Biochemist: What is the target, and where does the binder sit? We start from a 64-residue minibinder.

Target sequence: MLIISTLLFFVLHATSAQDPIIGQWKTIDDETGKPRSVVEIYKKGDMYYGKVVDMFLEPHEDPDPVCDDCDEDDPRYMQKTMGMEILKGAKKEGDEYVDGKILDPENGKVYSCKLWMEDGQLKLRGYIAFFYRTQTWLKYE

Starting binder: SPTRRELRLYVKNIKVENGLDPKAFDDFLDEPYVDDWEYEPADVAALMAELKEEIAAHRASGGQ

Structural biologist: It is a DUF2147 domain-containing protein. The site includes strand residues K109, Y111, G126 to I128 and F131 to R133, with A129 and F130 in a loop. All structures and binding effects here are computed estimates, untested by experiment.

Biochemist: The first round is L47Y, in the binder's third helix, where leucine rests against target F130. Is this a worse binder than the start?

Structural biologist: No, it is predicted to bind better and becomes the current lead. Tyrosine still meets F130, and binder V34 now touches target I128 and F131. A ring with a polar tip may suit this spot better than leucine does.

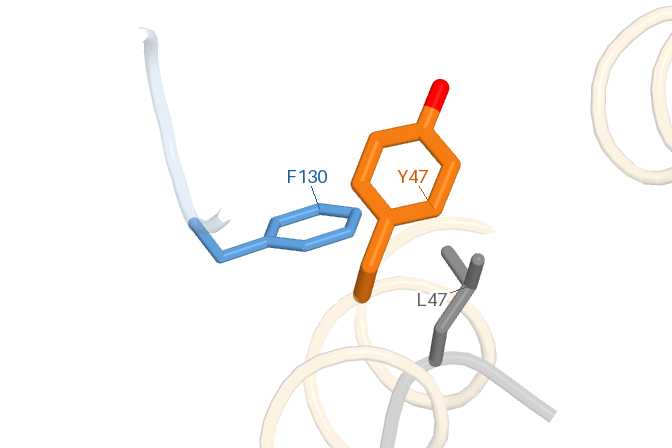
L47Y beside target F130, with the old side chain gray, the new one orange and target residues blue. These views use one predicted model apiece and draw its polar contacts as dashes; the text goes by what most predictions agree on, which may be fewer bonds.

Biochemist: Next come W37I and D43S. The binder's loop residue W37 touches target Y111, Y127, I128, F131, Y132 and R133, while D43 in helix 3 touches target F130. Gain, loss or neutral?

Structural biologist: A large predicted loss, with no reliable placement on the target. Isoleucine probably cannot cover the surface that tryptophan's broad ring spans, though D43S may contribute.

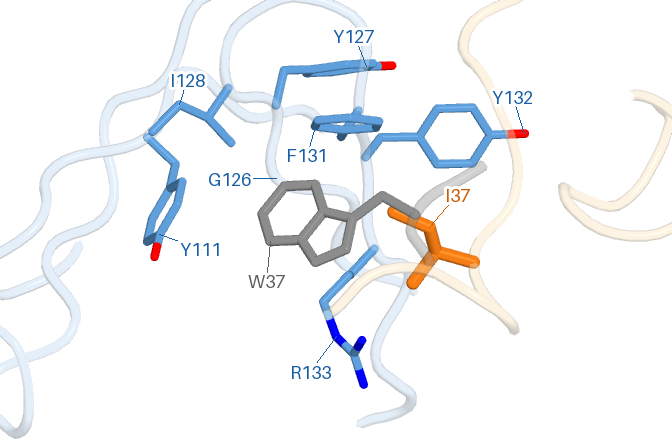
W37I amid target Y111, Y127, I128 and F131 to R133.

Biochemist: Binder F28, in helix 2, lies against target A129, F130 and F131, and the binder's loop residue E40 hydrogen-bonds to target Y132. Is binding impaired by F28Y with E40L?

Structural biologist: Yes, impaired in the prediction, and the bound arrangement is uncertain. Leucine cannot make that hydrogen bond, and tyrosine brings a hydroxyl to a greasy patch. Either could be responsible.

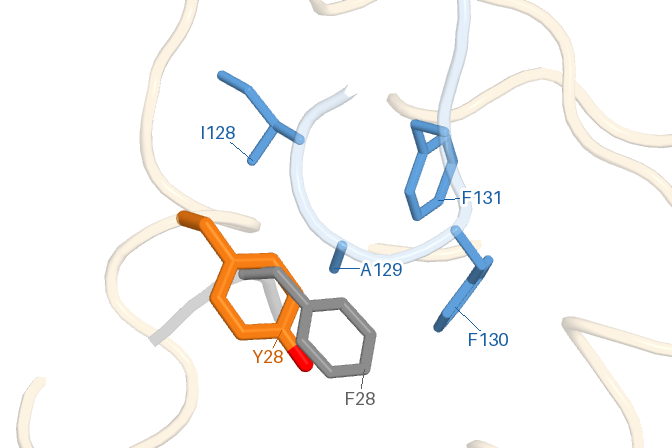
F28Y near target I128, A129, F130 and F131.

Biochemist: In the binder's loop, Y33 leans on target K109 and Y111, and W37 spans its broad patch. Would Y33E with W37H hurt?

Structural biologist: Yes, it's predicted to hurt badly, leaving no trustworthy pose. Histidine is aromatic but smaller and more polar than tryptophan, and glutamate removes another ring, so lost nonpolar packing is a plausible cause.

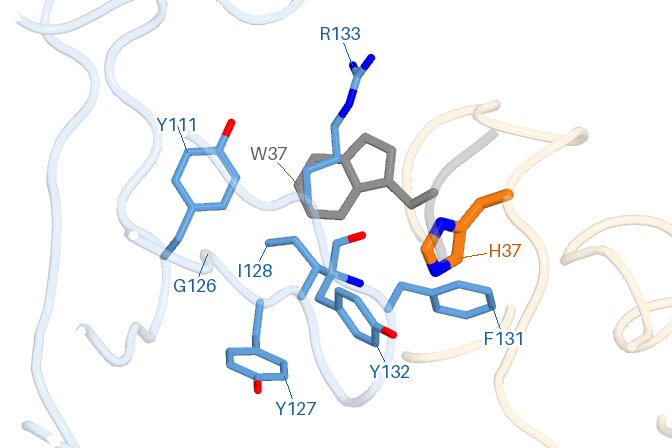
W37H overlaid on the earlier pose, among target Y111, Y127, I128 and F131 to R133.

Biochemist: Does D43Y alone, replacing the helix 3 aspartate against target F130, raise, lower or preserve binding?

Structural biologist: It lowers predicted binding, and the binder's position becomes unclear. An aromatic neighbor on the target does not guarantee that another ring fits; there may be too little room.

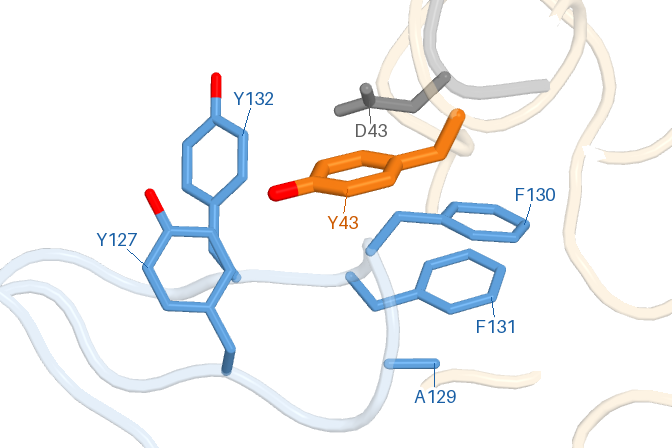
D43Y overlaid on the earlier pose, near target Y127 and A129 to Y132.

Biochemist: Y47F removes the hydroxyl from the binder tyrosine touching target F130. Is that worse than the current lead?

Structural biologist: Yes, it is expected to bind worse, so tyrosine stays. Since it beats both leucine and phenylalanine, the hydroxyl seems to matter. This variant has no dependable pose, and the lead's contacts don't explain the preference.

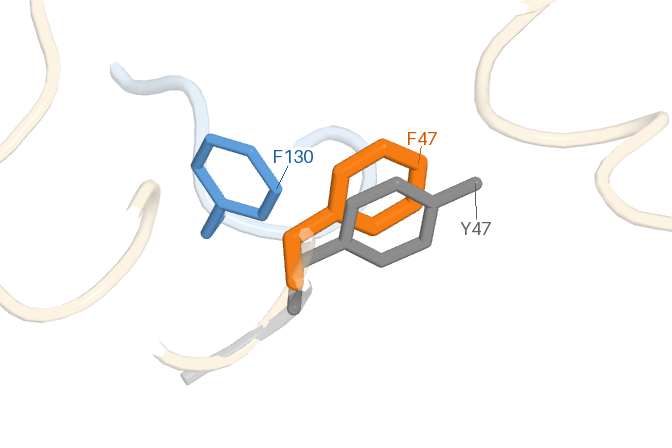
Y47F beside target F130.

Biochemist: D43W returns to the binder aspartate next to target F130. Gain, loss or neutral?

Structural biologist: A computed loss, without a convincing bound structure. Both large aromatics fall short of aspartate, suggesting that its small size or its charge is useful here.

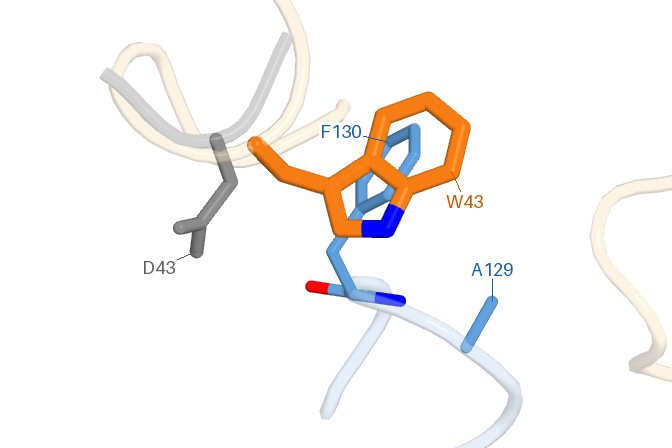
D43W overlaid on the earlier pose, near target A129 and F130.

Biochemist: Now R4P with D30S. Binder R4, in helix 1, touches target F131, while D30 in helix 2 has no consistent partner on the target. Is binding impaired?

Structural biologist: Not at all; predicted binding is greatly enhanced, and both mutations enter the current lead. P4 keeps the F131 contact, and S30 hydrogen-bonds to target K109. Binder L7 and R8 gain F131, and binder F25 gains target A129, while binder F28 loses target A129 and F130, and binder Y33 loses K109. Proline is often comfortable at a helix's start and may help it settle against F131, but neither mutation can take sole credit.

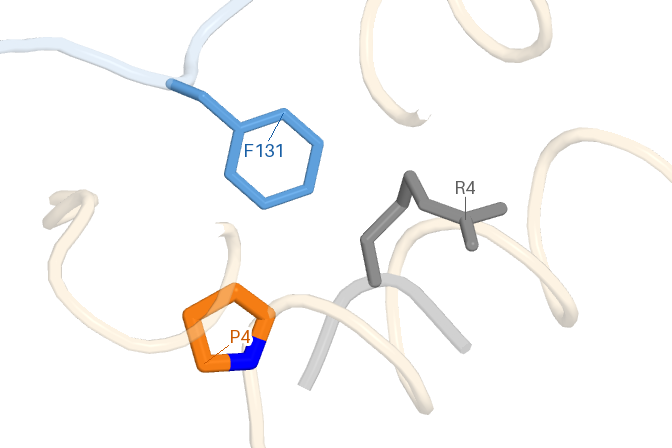
R4P beside target F131.

Biochemist: Binder R8, in helix 1, now rests on target F131. Would R8F hurt?

Structural biologist: Yes, it's predicted to hurt. The ring reaches target I128 as well as F131, binder Y47 gains target A129, and binder D27 gains a backbone hydrogen bond to target K109. But binder F25 loses target F130 and F131, and binder E40 loses its packing against target Y132. The rigid ring may displace more useful contacts.

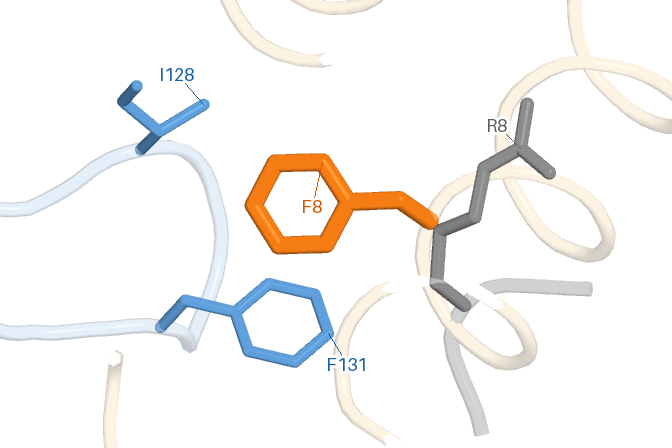
R8F near target I128 and F131.

Biochemist: Binder F28 touches target I128 and F131, and E38 in the binder's loop lies against target Y132, their backbones hydrogen-bonded. Does F28V with E38Y raise, lower or preserve binding?

Structural biologist: It lowers modeled binding, although all those contacts persist. A backbone bond can survive a side-chain swap. Valine may fill the space less fully than phenylalanine, but the contacts don't settle which mutation costs more.

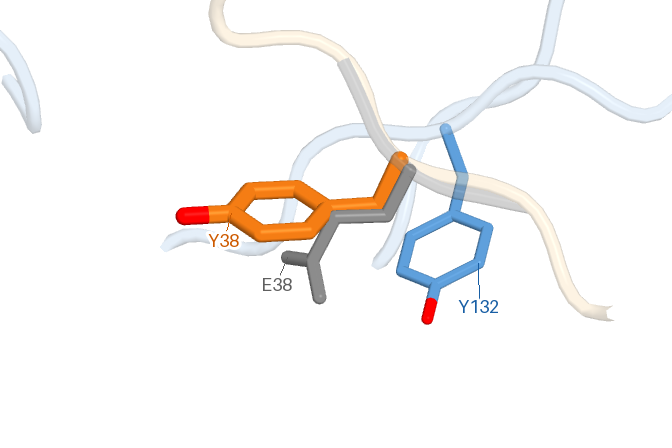
E38Y beside target Y132.

Biochemist: Binder P4 in helix 1 and Y39 in the loop both touch target F131. Is the binder worse after P4E and Y39S?

Structural biologist: Yes, far worse by prediction, and it cannot be placed with confidence. A charged side chain and a small polar one probably make poor partners for F131's nonpolar ring.

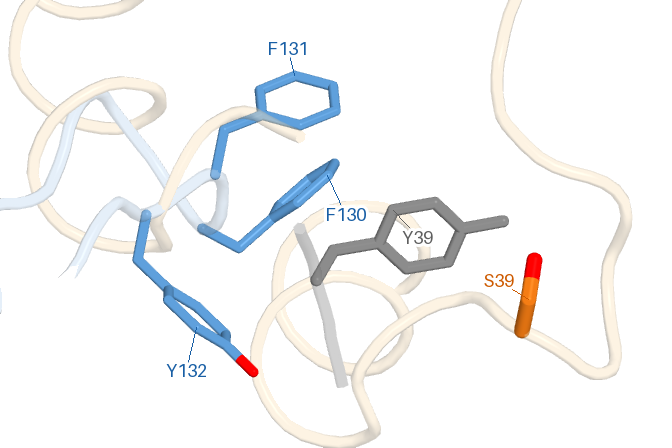
Y39S overlaid on the earlier pose, near target F130, F131 and Y132.

Biochemist: V11Y enlarges a helix 1 residue in contact with target F130. Gain, loss or neutral?

Structural biologist: A large predicted loss. Tyrosine still reaches F130, but binder R8 loses target F131. The extra bulk may push the helix out of position.

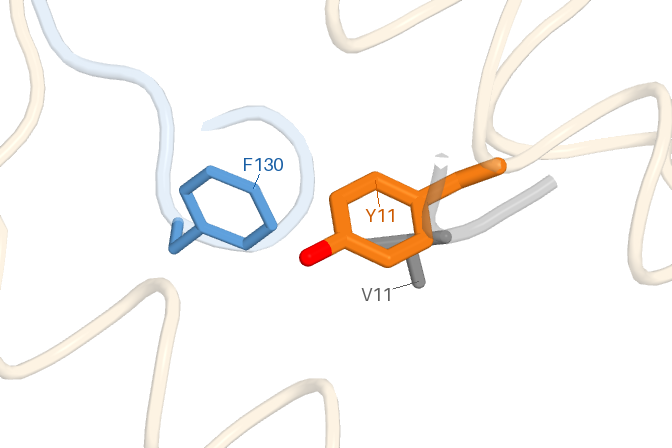
V11Y beside target F130.

Biochemist: R8A shortens that helix 1 arginine lying against target F131. Is binding impaired?

Structural biologist: No, it's predicted to be enhanced, and A8 joins the current lead. Alanine keeps the F131 contact with just a methyl group and favors helices. It beats both arginine and phenylalanine, so a close approach seems more valuable here than a large surface.

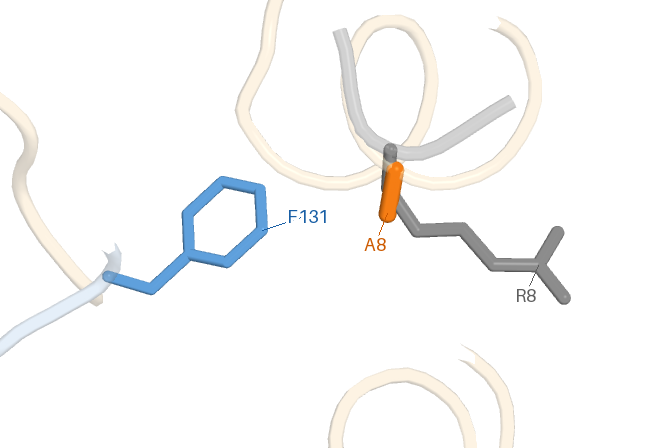
R8A beside target F131.

Biochemist: Back in the binder's loop, W37 still covers its patch, including target Y111 and R133, and E40 touches and hydrogen-bonds to target Y132. Would W37E with E40F hurt?

Structural biologist: Yes, it's expected to hurt severely, with no credible pose. Glutamate puts charge on a largely nonpolar surface, and phenylalanine cannot keep the hydrogen bond. Every W37 replacement fares far worse, though each comes with a second mutation.

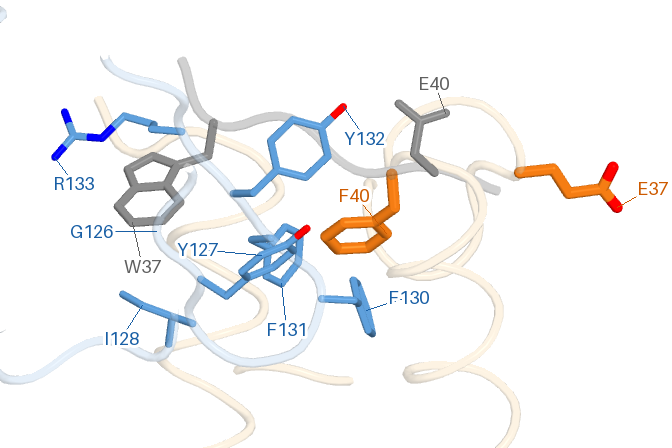
W37E and E40F overlaid on the earlier pose, near target Y127, I128 and F130 to R133.

Biochemist: D26E lengthens a helix 2 residue without lasting target contact, and E40D shortens the binder's link to target Y132. Does the pair raise, lower or preserve binding?

Structural biologist: It roughly preserves predicted binding, and the current lead stays. E26 finds no regular partner, and D40 only grazes Y132, so that side-chain hydrogen bond may be dispensable, at least when the charge remains.

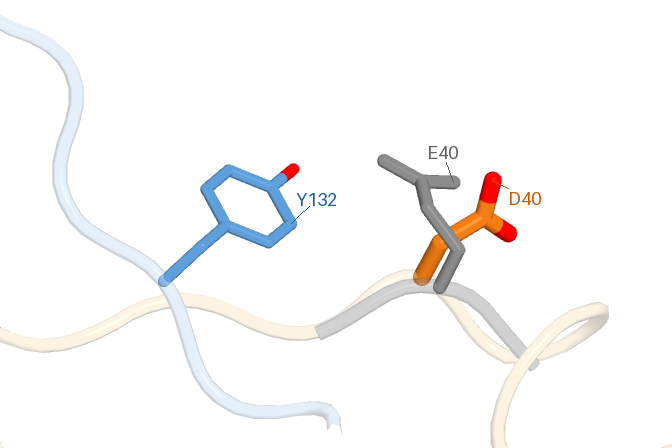
E40D beside target Y132.

Biochemist: Binder L7, in helix 1, touches target F130 and F131. Is L7F worse than the current lead?

Structural biologist: Yes, it is modeled to bind worse. Phenylalanine keeps F130 but loses F131. Branched leucine probably fits against both rings better than a flat side chain can.

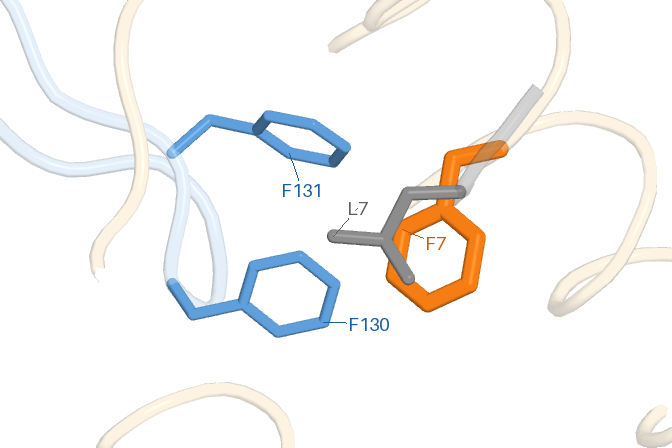
L7F near target F130 and F131.

Biochemist: V16I in helix 1 comes with D26E in helix 2. Neither binder position consistently touches the target. Gain, loss or neutral?

Structural biologist: Neutral in the prediction, and neither is carried forward. Both remain without stable contacts, as seems reasonable for conservative changes outside the interface.

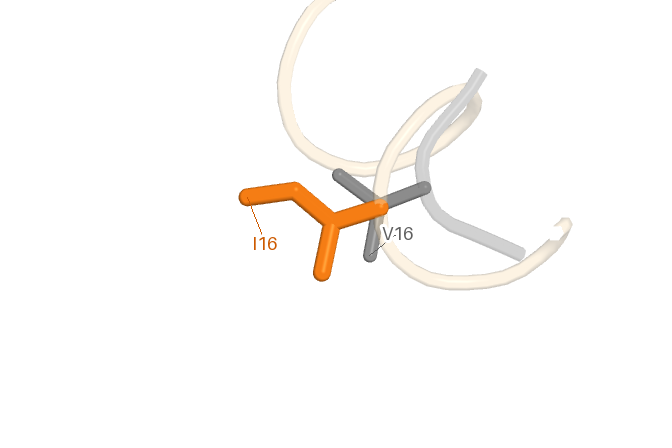
V16I, with no target residue close enough to be drawn.

Biochemist: Binder A8 in helix 1 meets target F131, and Y39 in the loop meets target F130 and F131. Is binding impaired by A8I with Y39W?

Structural biologist: Yes, predicted binding is heavily impaired. Both keep F131, but W39 lacks the F130 contact and binder F25 loses F131, although binder Y33 gains the target's E31. Two larger side chains may crowd the same ring; their effects can't be separated.

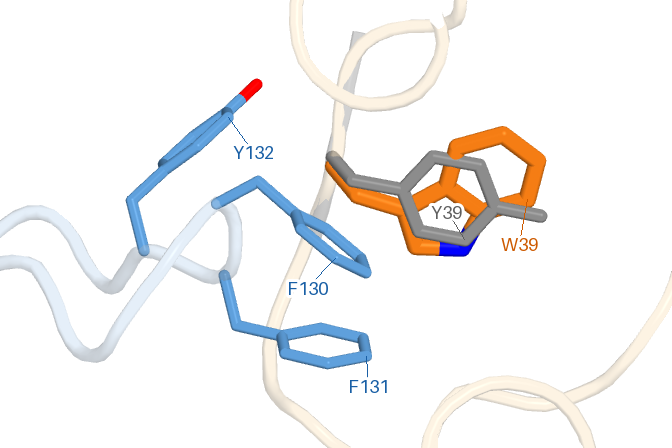
Y39W near target F130, F131 and Y132.

Biochemist: Which design ranks best overall?

Structural biologist: The one carrying R4P, R8A, D30S and L47Y. It is predicted to bind far better than the start, with a confidently modeled interface.

Its sequence: SPTPRELALYVKNIKVENGLDPKAFDDFLSEPYVDDWEYEPADVAAYMAELKEEIAAHRASGGQ

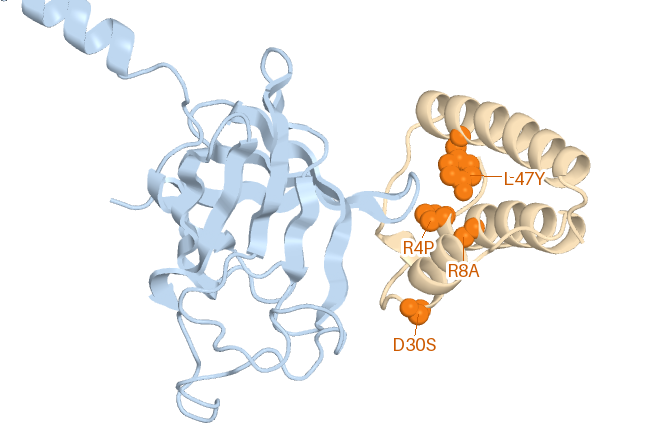
The final complex, with the target pale blue, the binder pale orange and side chains that differ from the start as orange spheres.

Biochemist: So what does this target want from a binder?

Structural biologist: The predictions favor a snug, mostly nonpolar cradle around target F130 and F131, built from binder P4, L7, A8, F25, F28, Y39, V44 and Y47. Beside it, binder W37 spreads across the target's strands, binder E38 pairs its backbone with target Y132, and binder E31 forms a salt bridge with target K109.

On the binder, they favor leucine at 7, small alanine at 8, compact valine at 11, aspartate at 43 and tyrosine at 47. Paired mutations also point, less directly, to proline at 4 with serine at 30, phenylalanine at 28, tryptophan at 37 and tyrosine at 39, with either acidic residue tolerated at 40. They argue against stripping the loop of its aromatics, and against adding rings at 7, 8, 11 or 43, however aromatic the facing surface is.